# Shaping a minibinder against a Turicibacter protein

The starting design is a helical minibinder of 83 residues. It lays its first two helices across a largely helical patch of its target, a carboxymuconolactone decarboxylase family protein from Turicibacter sanguinis. All structures and binding outcomes here are computed predictions, not laboratory measurements.

Target sequence: MSEFYKSGPAETKHINYWLATNYFGDYYTRRVLDLKQREMLTFCFLAALGDCEPQLTSHAVANMRIGNDKLFLIDIVSACLPFIGYPRSLNAIRCIQQASK

Starting design: MKKKFLSKIAEELLEEAQEEAKKKGYSPELAARLFVRAIPLWFERNGDFDMAEDVIELGIAFSKDEEDKKKLKKMLKKVRKKR

Here is the predicted structure of the unmutated complex.
């Protein structure tokens, strides 16, 4: 089952394997964090640190500007809550609300 | 085979997140824990449920805390229900 690429005609197996995986395009593109992912992670780092509200609010604004909207950022904070705790999560929510004004 | 390929991508993205954290003076361990909680939501929002699951499974694999594993497994169930 894991060897589907070996089941085709012998002369085209290498081509079928490469076409099926789209290896070079998918591999290089997917293994690099894009700008939206990096901005989201930077926001998470600041939320986890605490006591950096001006930077946290500024990064929430930057996240919203590039498409990581308010509700998405709130979902992100909620997913991190079990690790970062309630005080830092509530602080991050306040900064997200401030950024959305 | 597909699973092994996606798991490799998830590991390399985690390594990049840890390197970025080190450059900014943050703990690589903090970066790993935030990565496995935040990035799956990104993939889920973009319709890549396979990558979302693989990143959560990576987090389960390196977690040493049973409560942490339990929460990650719950997150994995939620992603699977949305497929």
């Amino acid at each position: 089952m894991s060897e589907f690429y070996k089941s085709g005609p012998a002369e085209t197996k290498h081509i079928n394997y490469w076409l099926a995986t789209n290896y070079f395009g998918d591999y290089y593109t997917r293994r690099v964090l894009d700008l939206k992912q990096r901005e989201m992670l930077t926001f998470c780092f600041l939320a986890a640190l605490g006591d950096c509200e001006p930077q946290l609010t500024s990064h929430a604004v930057a996240n919203m500007r590039i498409g990581n909207d308010k509700l998405f950022l709130i979902d992100i904070v909620s997913a991190c809550l079990p690790f970062i705790g309630y005080p830092r999560s509530l602080n991050a929510i306040r900064c997200i609300q401030q950024a959305s004004k | 085979m597909k699973k092994k390929f996606l798991s490799k991508i998830a590991e390399e993205l985690l390594e990049e997140a840890q390197e970025e954290a080190k450059k900014k003076g943050y703990s690589p361990e903090l970066a790993a824990r935030l990565f496995v909680r935040a990035i799956p939501l990104w993939f889920e929002r973009n319709g890549d449920f396979d990558m979302a699951e693989d990143v959560i499974e990576l987090g389960i694999a390196f977690s040493k805390d049973e409560e942490d594993k339990k929460k990650l497994k719950k997150m994995l169930k939620k992603v699977r229900k949305k497929r």

The binder's first helix runs past the target's Tyr23, Tyr27 and the stretch from Arg30 to Leu33. Its second crosses a hydrophobic surface that includes the target's Phe45, Phe83, Ile76 and Phe72. Each step makes one or more substitutions in the template, the best design so far, and is judged against it.

## The start of the first helix

The binder's Phe5 rests against the target's Tyr23 and Tyr27. What happens with Phe5Asn? The prediction hardly moves, and the template stays. Asn5 finds no lasting partner, which suggests that the aromatic contact is dispensable.

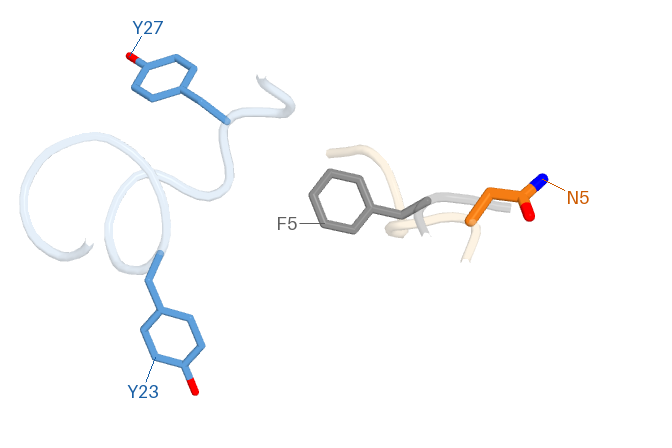
Phe5Asn beside the target's Tyr23 and Tyr27, with the old side chain gray, the new one orange and target residues blue. Only one of the repeated predictions is pictured each time, with dashes for its possible hydrogen bonds; the description keeps to bonds found in a majority of the models.

What if the same ring gives way to an acid, in Phe5Glu? This brings a predicted gain and becomes the template. Glu5 forms a salt bridge with the target's Arg31. Since neutral asparagine makes no difference, the benefit probably comes from a negative charge near the target's arginines.

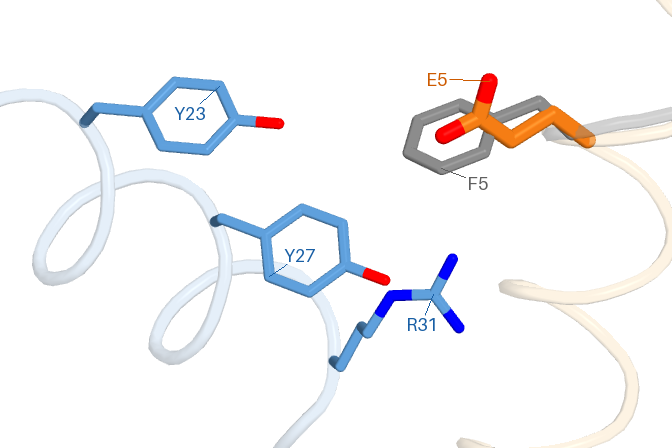
Phe5Glu with the target's Tyr23, Tyr27 and Arg31.

## Along the two contact helices

The binder's Leu6 grazes the target's Arg30, while Trp42 lies against the target's Asp34, Lys36, Gln37, Met40 and Phe72. The binder's Arg45 pairs with the target's Asp69, hydrogen-bonds to the Gly67 backbone and touches Phe72. How does Leu6Asp + Trp42Gln + Arg45Gln fare?

The result is a large predicted loss, and the binder shifts position. Asp6 has no stable contact. Gln42 keeps some packing and hydrogen-bonds to the target's Asn68, while Gln45 retains only Phe72. Both salt bridges to the target's Arg31 also vanish. Giving up a ring and a charge together may loosen the second helix, but the substitutions cannot be judged separately.

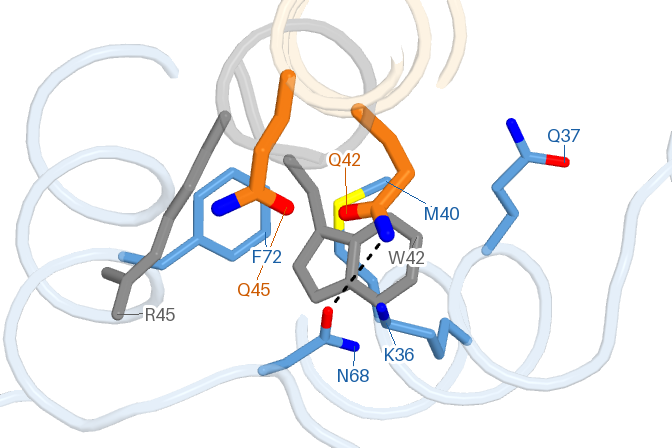
Trp42Gln and Arg45Gln with the target's Lys36, Gln37, Met40, Asn68 and Phe72, the earlier binder overlaid on the variant's pose.

The binder's Glu12 forms a salt bridge with the target's Arg31, and its Leu41 sits against the target's Asp75, Ile76 and Ala79. What does Glu12Arg + Leu41Met do? It causes a large predicted loss. Met41 keeps the same neighbors, but Arg12 merely leans on the target's Arg31, and the Glu5 bridge disappears too. Repulsion between arginines is plausible, although methionine may share the blame.

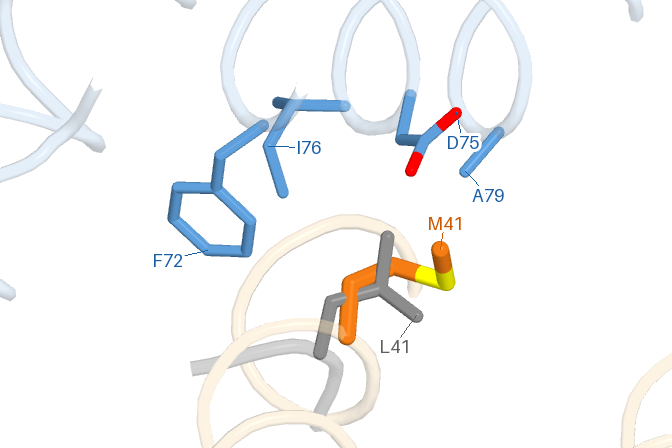
Leu41Met with the target's Phe72, Asp75, Ile76 and Ala79.

The binder's Arg33 lies against the target's Phe83. Does Arg33His matter? Predicted binding is essentially unchanged, so the template stays. His33 touches the same ring, suggesting that this contact needs no full positive charge. The Glu5 salt bridge and a little packing elsewhere drop away at no evident cost.

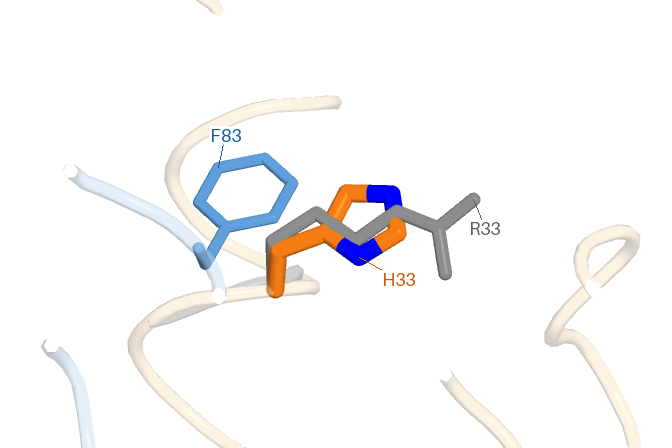
Arg33His beside the target's Phe83.

At the tip of the binder, Met1 only brushes the target's Arg30. What comes of Met1Tyr? A predicted loss follows. Tyr1 settles on no target residue, and the Glu5 bridge is absent. That bridge also disappears harmlessly in the previous step, so the contacts leave this result unexplained.

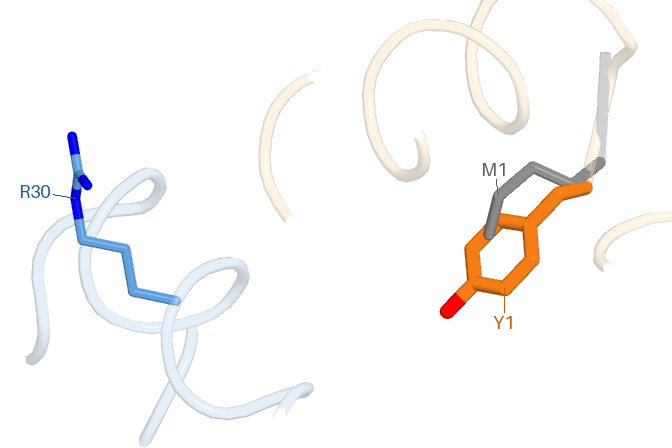
Met1Tyr near the target's Arg30.

## The second helix and its surroundings

Arg33 still touches the target's Phe83, and Trp42 still spans the target's Asp34, Lys36, Gln37, Met40 and Phe72. What about Arg33His + Trp42Phe? The pair gives a predicted gain, and both substitutions enter the template.

His33 keeps its contact. Phe42 exchanges the target's Asp34 for Asn68 and holds the other neighbors. Because Arg33His alone is neutral, the comparison points to Trp42Phe, at least alongside histidine. The smaller ring may fit more comfortably while still covering the target's Met40 and Phe72.

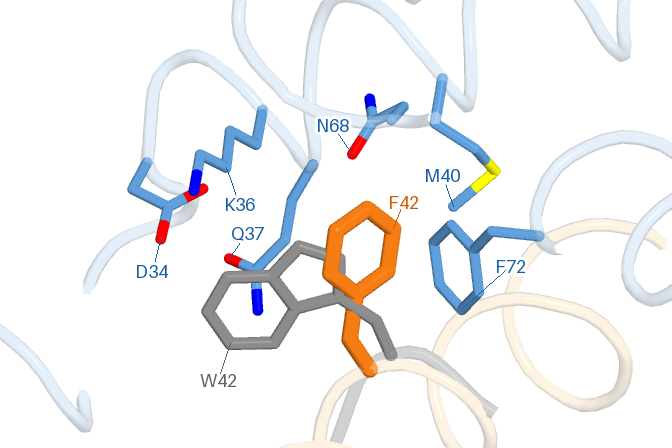
Trp42Phe among the target's Asp34, Lys36, Gln37, Met40, Asn68 and Phe72.

With His33 now against the target's Phe83, how does His33Phe compare? The predicted loss is large. Phe33 makes no persistent target contact, the binder's Leu30 leaves the target's Phe83, and the binder's Arg37 leaves the target's Cys80. Arginine and histidine both serve here, so this edge position may prefer a polar side chain that can also pack against a ring.

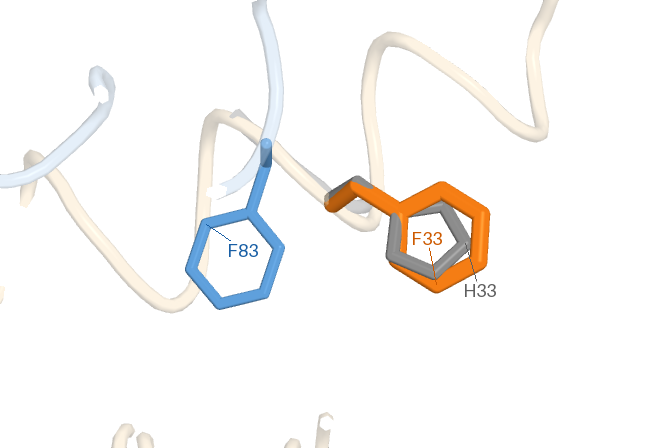
His33Phe beside the target's Phe83.

The binder's Phe35 lightly touches the target's Leu33 and Leu41, and Met75, in the fourth helix, just reaches the target's Ala79. What follows from Phe35Leu + Met75Glu? There is a large predicted loss, and the binder can no longer be placed reliably, so new contacts cannot be read. One or both original residues may support the binder's own core, which a smaller side chain or a buried charge could disturb.

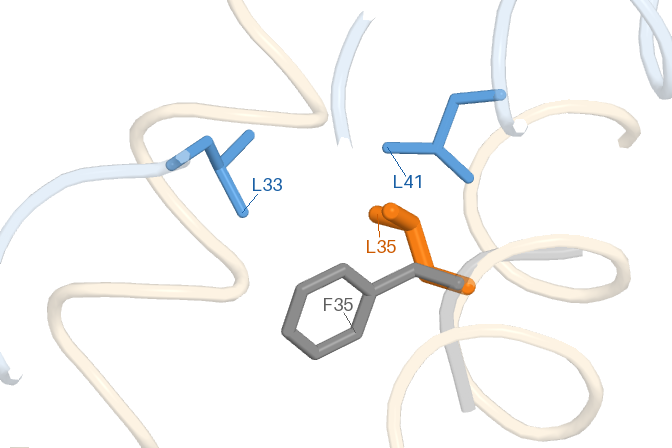
Phe35Leu with the target's Leu33 and Leu41, the variant overlaid on the template's pose.

## The rim of the hydrophobic surface

Late in the first helix, Glu20 makes only glancing contact with the target's Arg38. What is the effect of Glu20Leu? It yields a predicted gain and is carried forward. Leu20 packs against the target's Arg38 and Phe45, probably extending the hydrophobic cover over that ring. The binder's Lys24 trades its hydrogen bond with the target's Thr42 for simple packing.

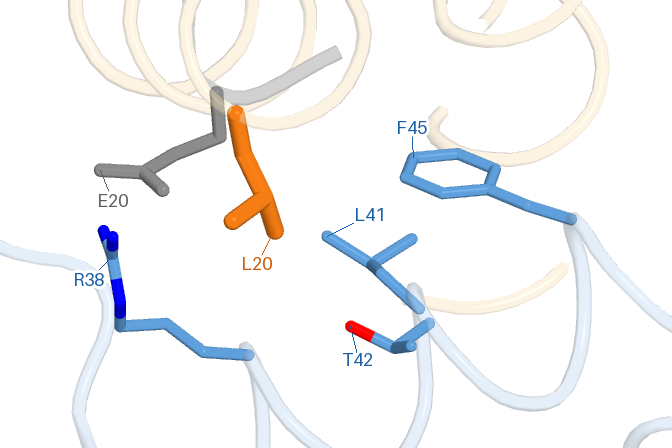
Glu20Leu with the target's Arg38, Leu41, Thr42 and Phe45.

The binder's Arg45 pairs with the target's Asp69 and rests on Phe72. Does Arg45Lys alter anything? The prediction stays level, and arginine is kept. Lys45 holds on to the target's Phe72 without the salt bridge, so that particular pairing seems optional, at least while the side chain remains long and positive.

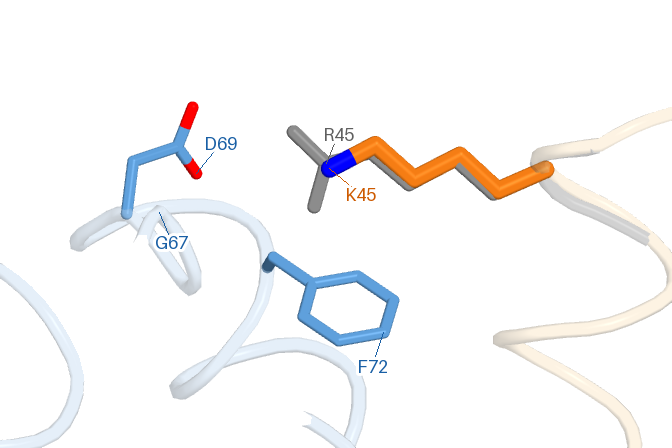
Arg45Lys with the target's Gly67, Asp69 and Phe72.

Ile9 packs against the target's Tyr27, Arg30 and Arg31, and Ala17 skims the target's Leu33, Leu41 and Phe45. The binder's Arg45 still meets the target's Asp69 and Phe72. Where does Ile9Val + Ala17Leu + Arg45Asp lead? It ends in a large predicted loss, with no dependable binding arrangement. Asp45 could repel the target's Asp69, and Leu17 could crowd a tight space, but this step isolates none of the substitutions.

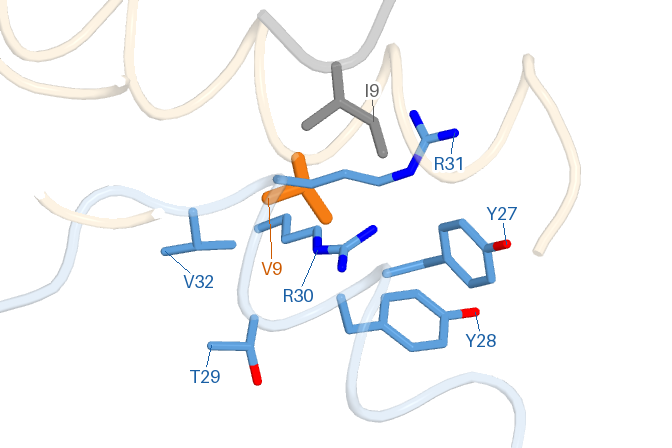
Ile9Val beside the target's Tyr27 through Val32, the variant overlaid on the template's pose.

## The target's stretch from Tyr27 to Leu33

The binder's Leu13 lies along the target's Arg30, Arg31, Val32 and Leu33. What does Leu13Gln change? Overall, the prediction is much the same, and the template stands. Gln13 still packs against the target's Val32 and Leu33 and adds a hydrogen bond to the Val32 backbone, perhaps offsetting the lost hydrophobic contact.

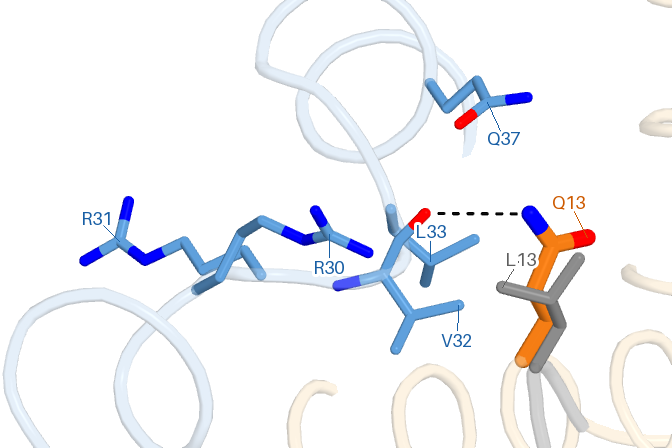
Leu13Gln with the target's Arg30, Arg31, Val32, Leu33 and Gln37.

Leu13 thus remains on that stretch, Glu12 pairs with the target's Arg31, and Tyr26, in a binder loop, covers the target's Phe45 and Leu49. How does Glu12Ala + Leu13Gln + Tyr26Val turn out? A predicted gain makes this the new template.

Ala12 packs on the target's Arg31, and Val26 keeps both of tyrosine's partners with less bulk. Gln13 hydrogen-bonds to the target's Arg30 backbone and to Gln37. Leu13Gln is neutral alone, so the gain seems to need at least one of the other substitutions, perhaps because smaller side chains let the binder settle differently. The Glu12 salt bridge is evidently not essential.

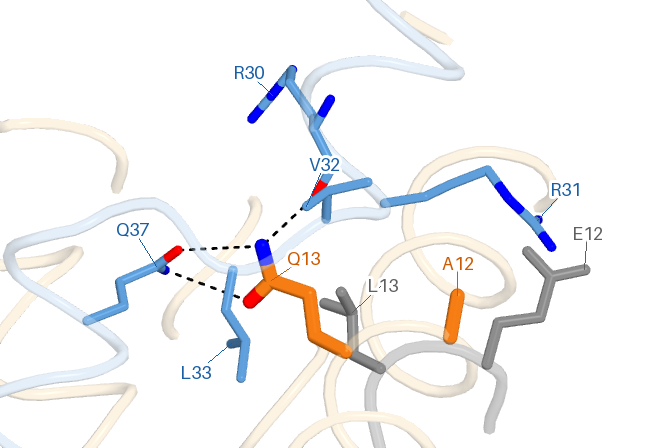
Leu13Gln and Glu12Ala with the target's Arg30, Arg31, Val32, Leu33 and Gln37.

Ile9 continues to touch the target's Tyr27, Arg30 and Arg31. What happens with Ile9Gln? There is neither a predicted gain nor a loss, so isoleucine stays. Gln9 has no regular partner, but the binder's Ala12 and Gln13 now reach the target's Val32. The helix may compensate by adjusting its contacts.

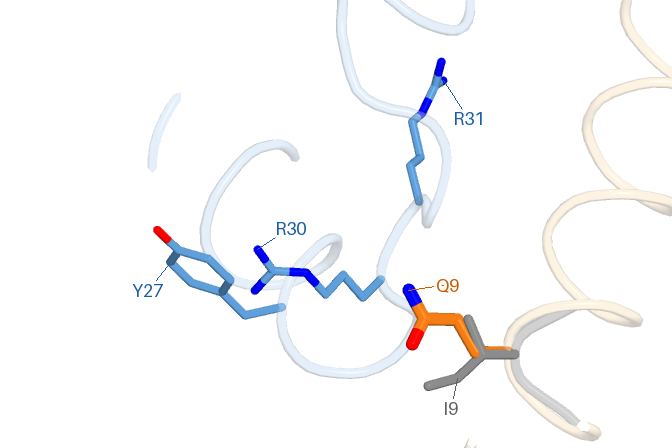
Ile9Gln with the target's Tyr27, Arg30 and Arg31.

Ile9 has those same neighbors, while Gln13 bonds to the target's Arg30 backbone and Gln37 and packs on Arg31 and Leu33. What about Ile9Lys + Gln13Leu? The prediction is again level, and the template is retained. Lys9 holds no contact, and Leu13 packs on the target's Val32 and Leu33. The binder's Asp48 loses its bridge to the target's Arg30, while Glu16 gains a bond to the Val32 backbone. This region appears to accept several arrangements.

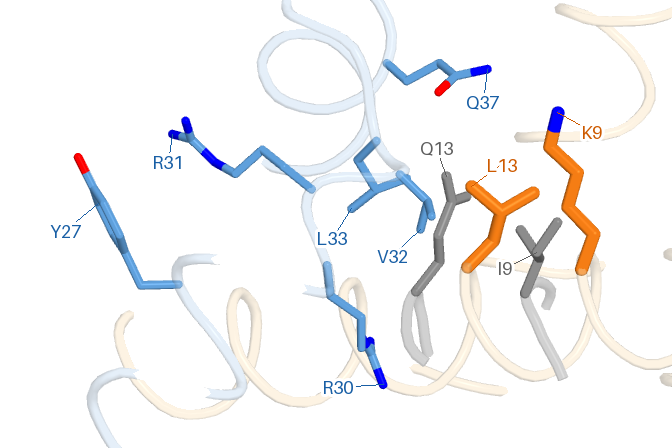
Gln13Leu and Ile9Lys with the target's Tyr27, Arg30, Arg31, Val32, Leu33 and Gln37.

## The whole interface

The best design carries Phe5Glu + Glu12Ala + Leu13Gln + Glu20Leu + Tyr26Val + Arg33His + Trp42Phe. It represents a large predicted gain over the start, with a confidently modelled interface.

Final design: MKKKELSKIAEAQLEEAQELAKKKGVSPELAAHLFVRAIPLFFERNGDFDMAEDVIELGIAFSKDEEDKKKLKKMLKKVRKKR

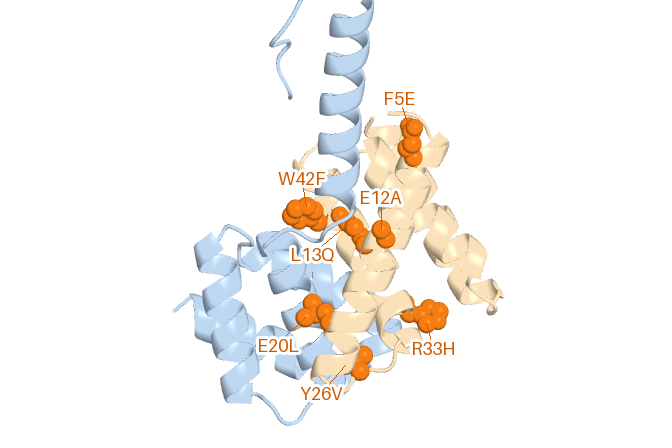
The final complex, with the target pale blue, the binder pale orange and side chains that differ from the start as orange spheres.

## What this target wants

The predictions favor a hydrophobic center. The binder's Leu20, Ala21, Val26, Ala31 and Leu34 gather around the target's Phe45, while Ala38 and Leu41 cover the target's Ile76. Position 42 does better with phenylalanine than tryptophan against the target's Met40 and Phe72. Several of these central residues are never varied, so their role is inferred from contacts alone.

At the edges, the predictions favor glutamate at binder position 5, although in the final model it meets the target's Tyr23 and Tyr27 rather than Arg31. They accept histidine or arginine at 33 beside the target's Phe83, and arginine or lysine at 45 against the target's Phe72. Position 13 takes leucine or glutamine, position 12 can be small, and position 9 is tolerant.

They disfavor phenylalanine at 33 and tyrosine at 1. Other cautions come only from combined substitutions: arginine at 12 with methionine at 41, an acid at 45 with more bulk at 17, polar replacements at 6, 42 and 45 together, and disturbing Phe35 and Met75, which may matter more than their faint target contacts suggest.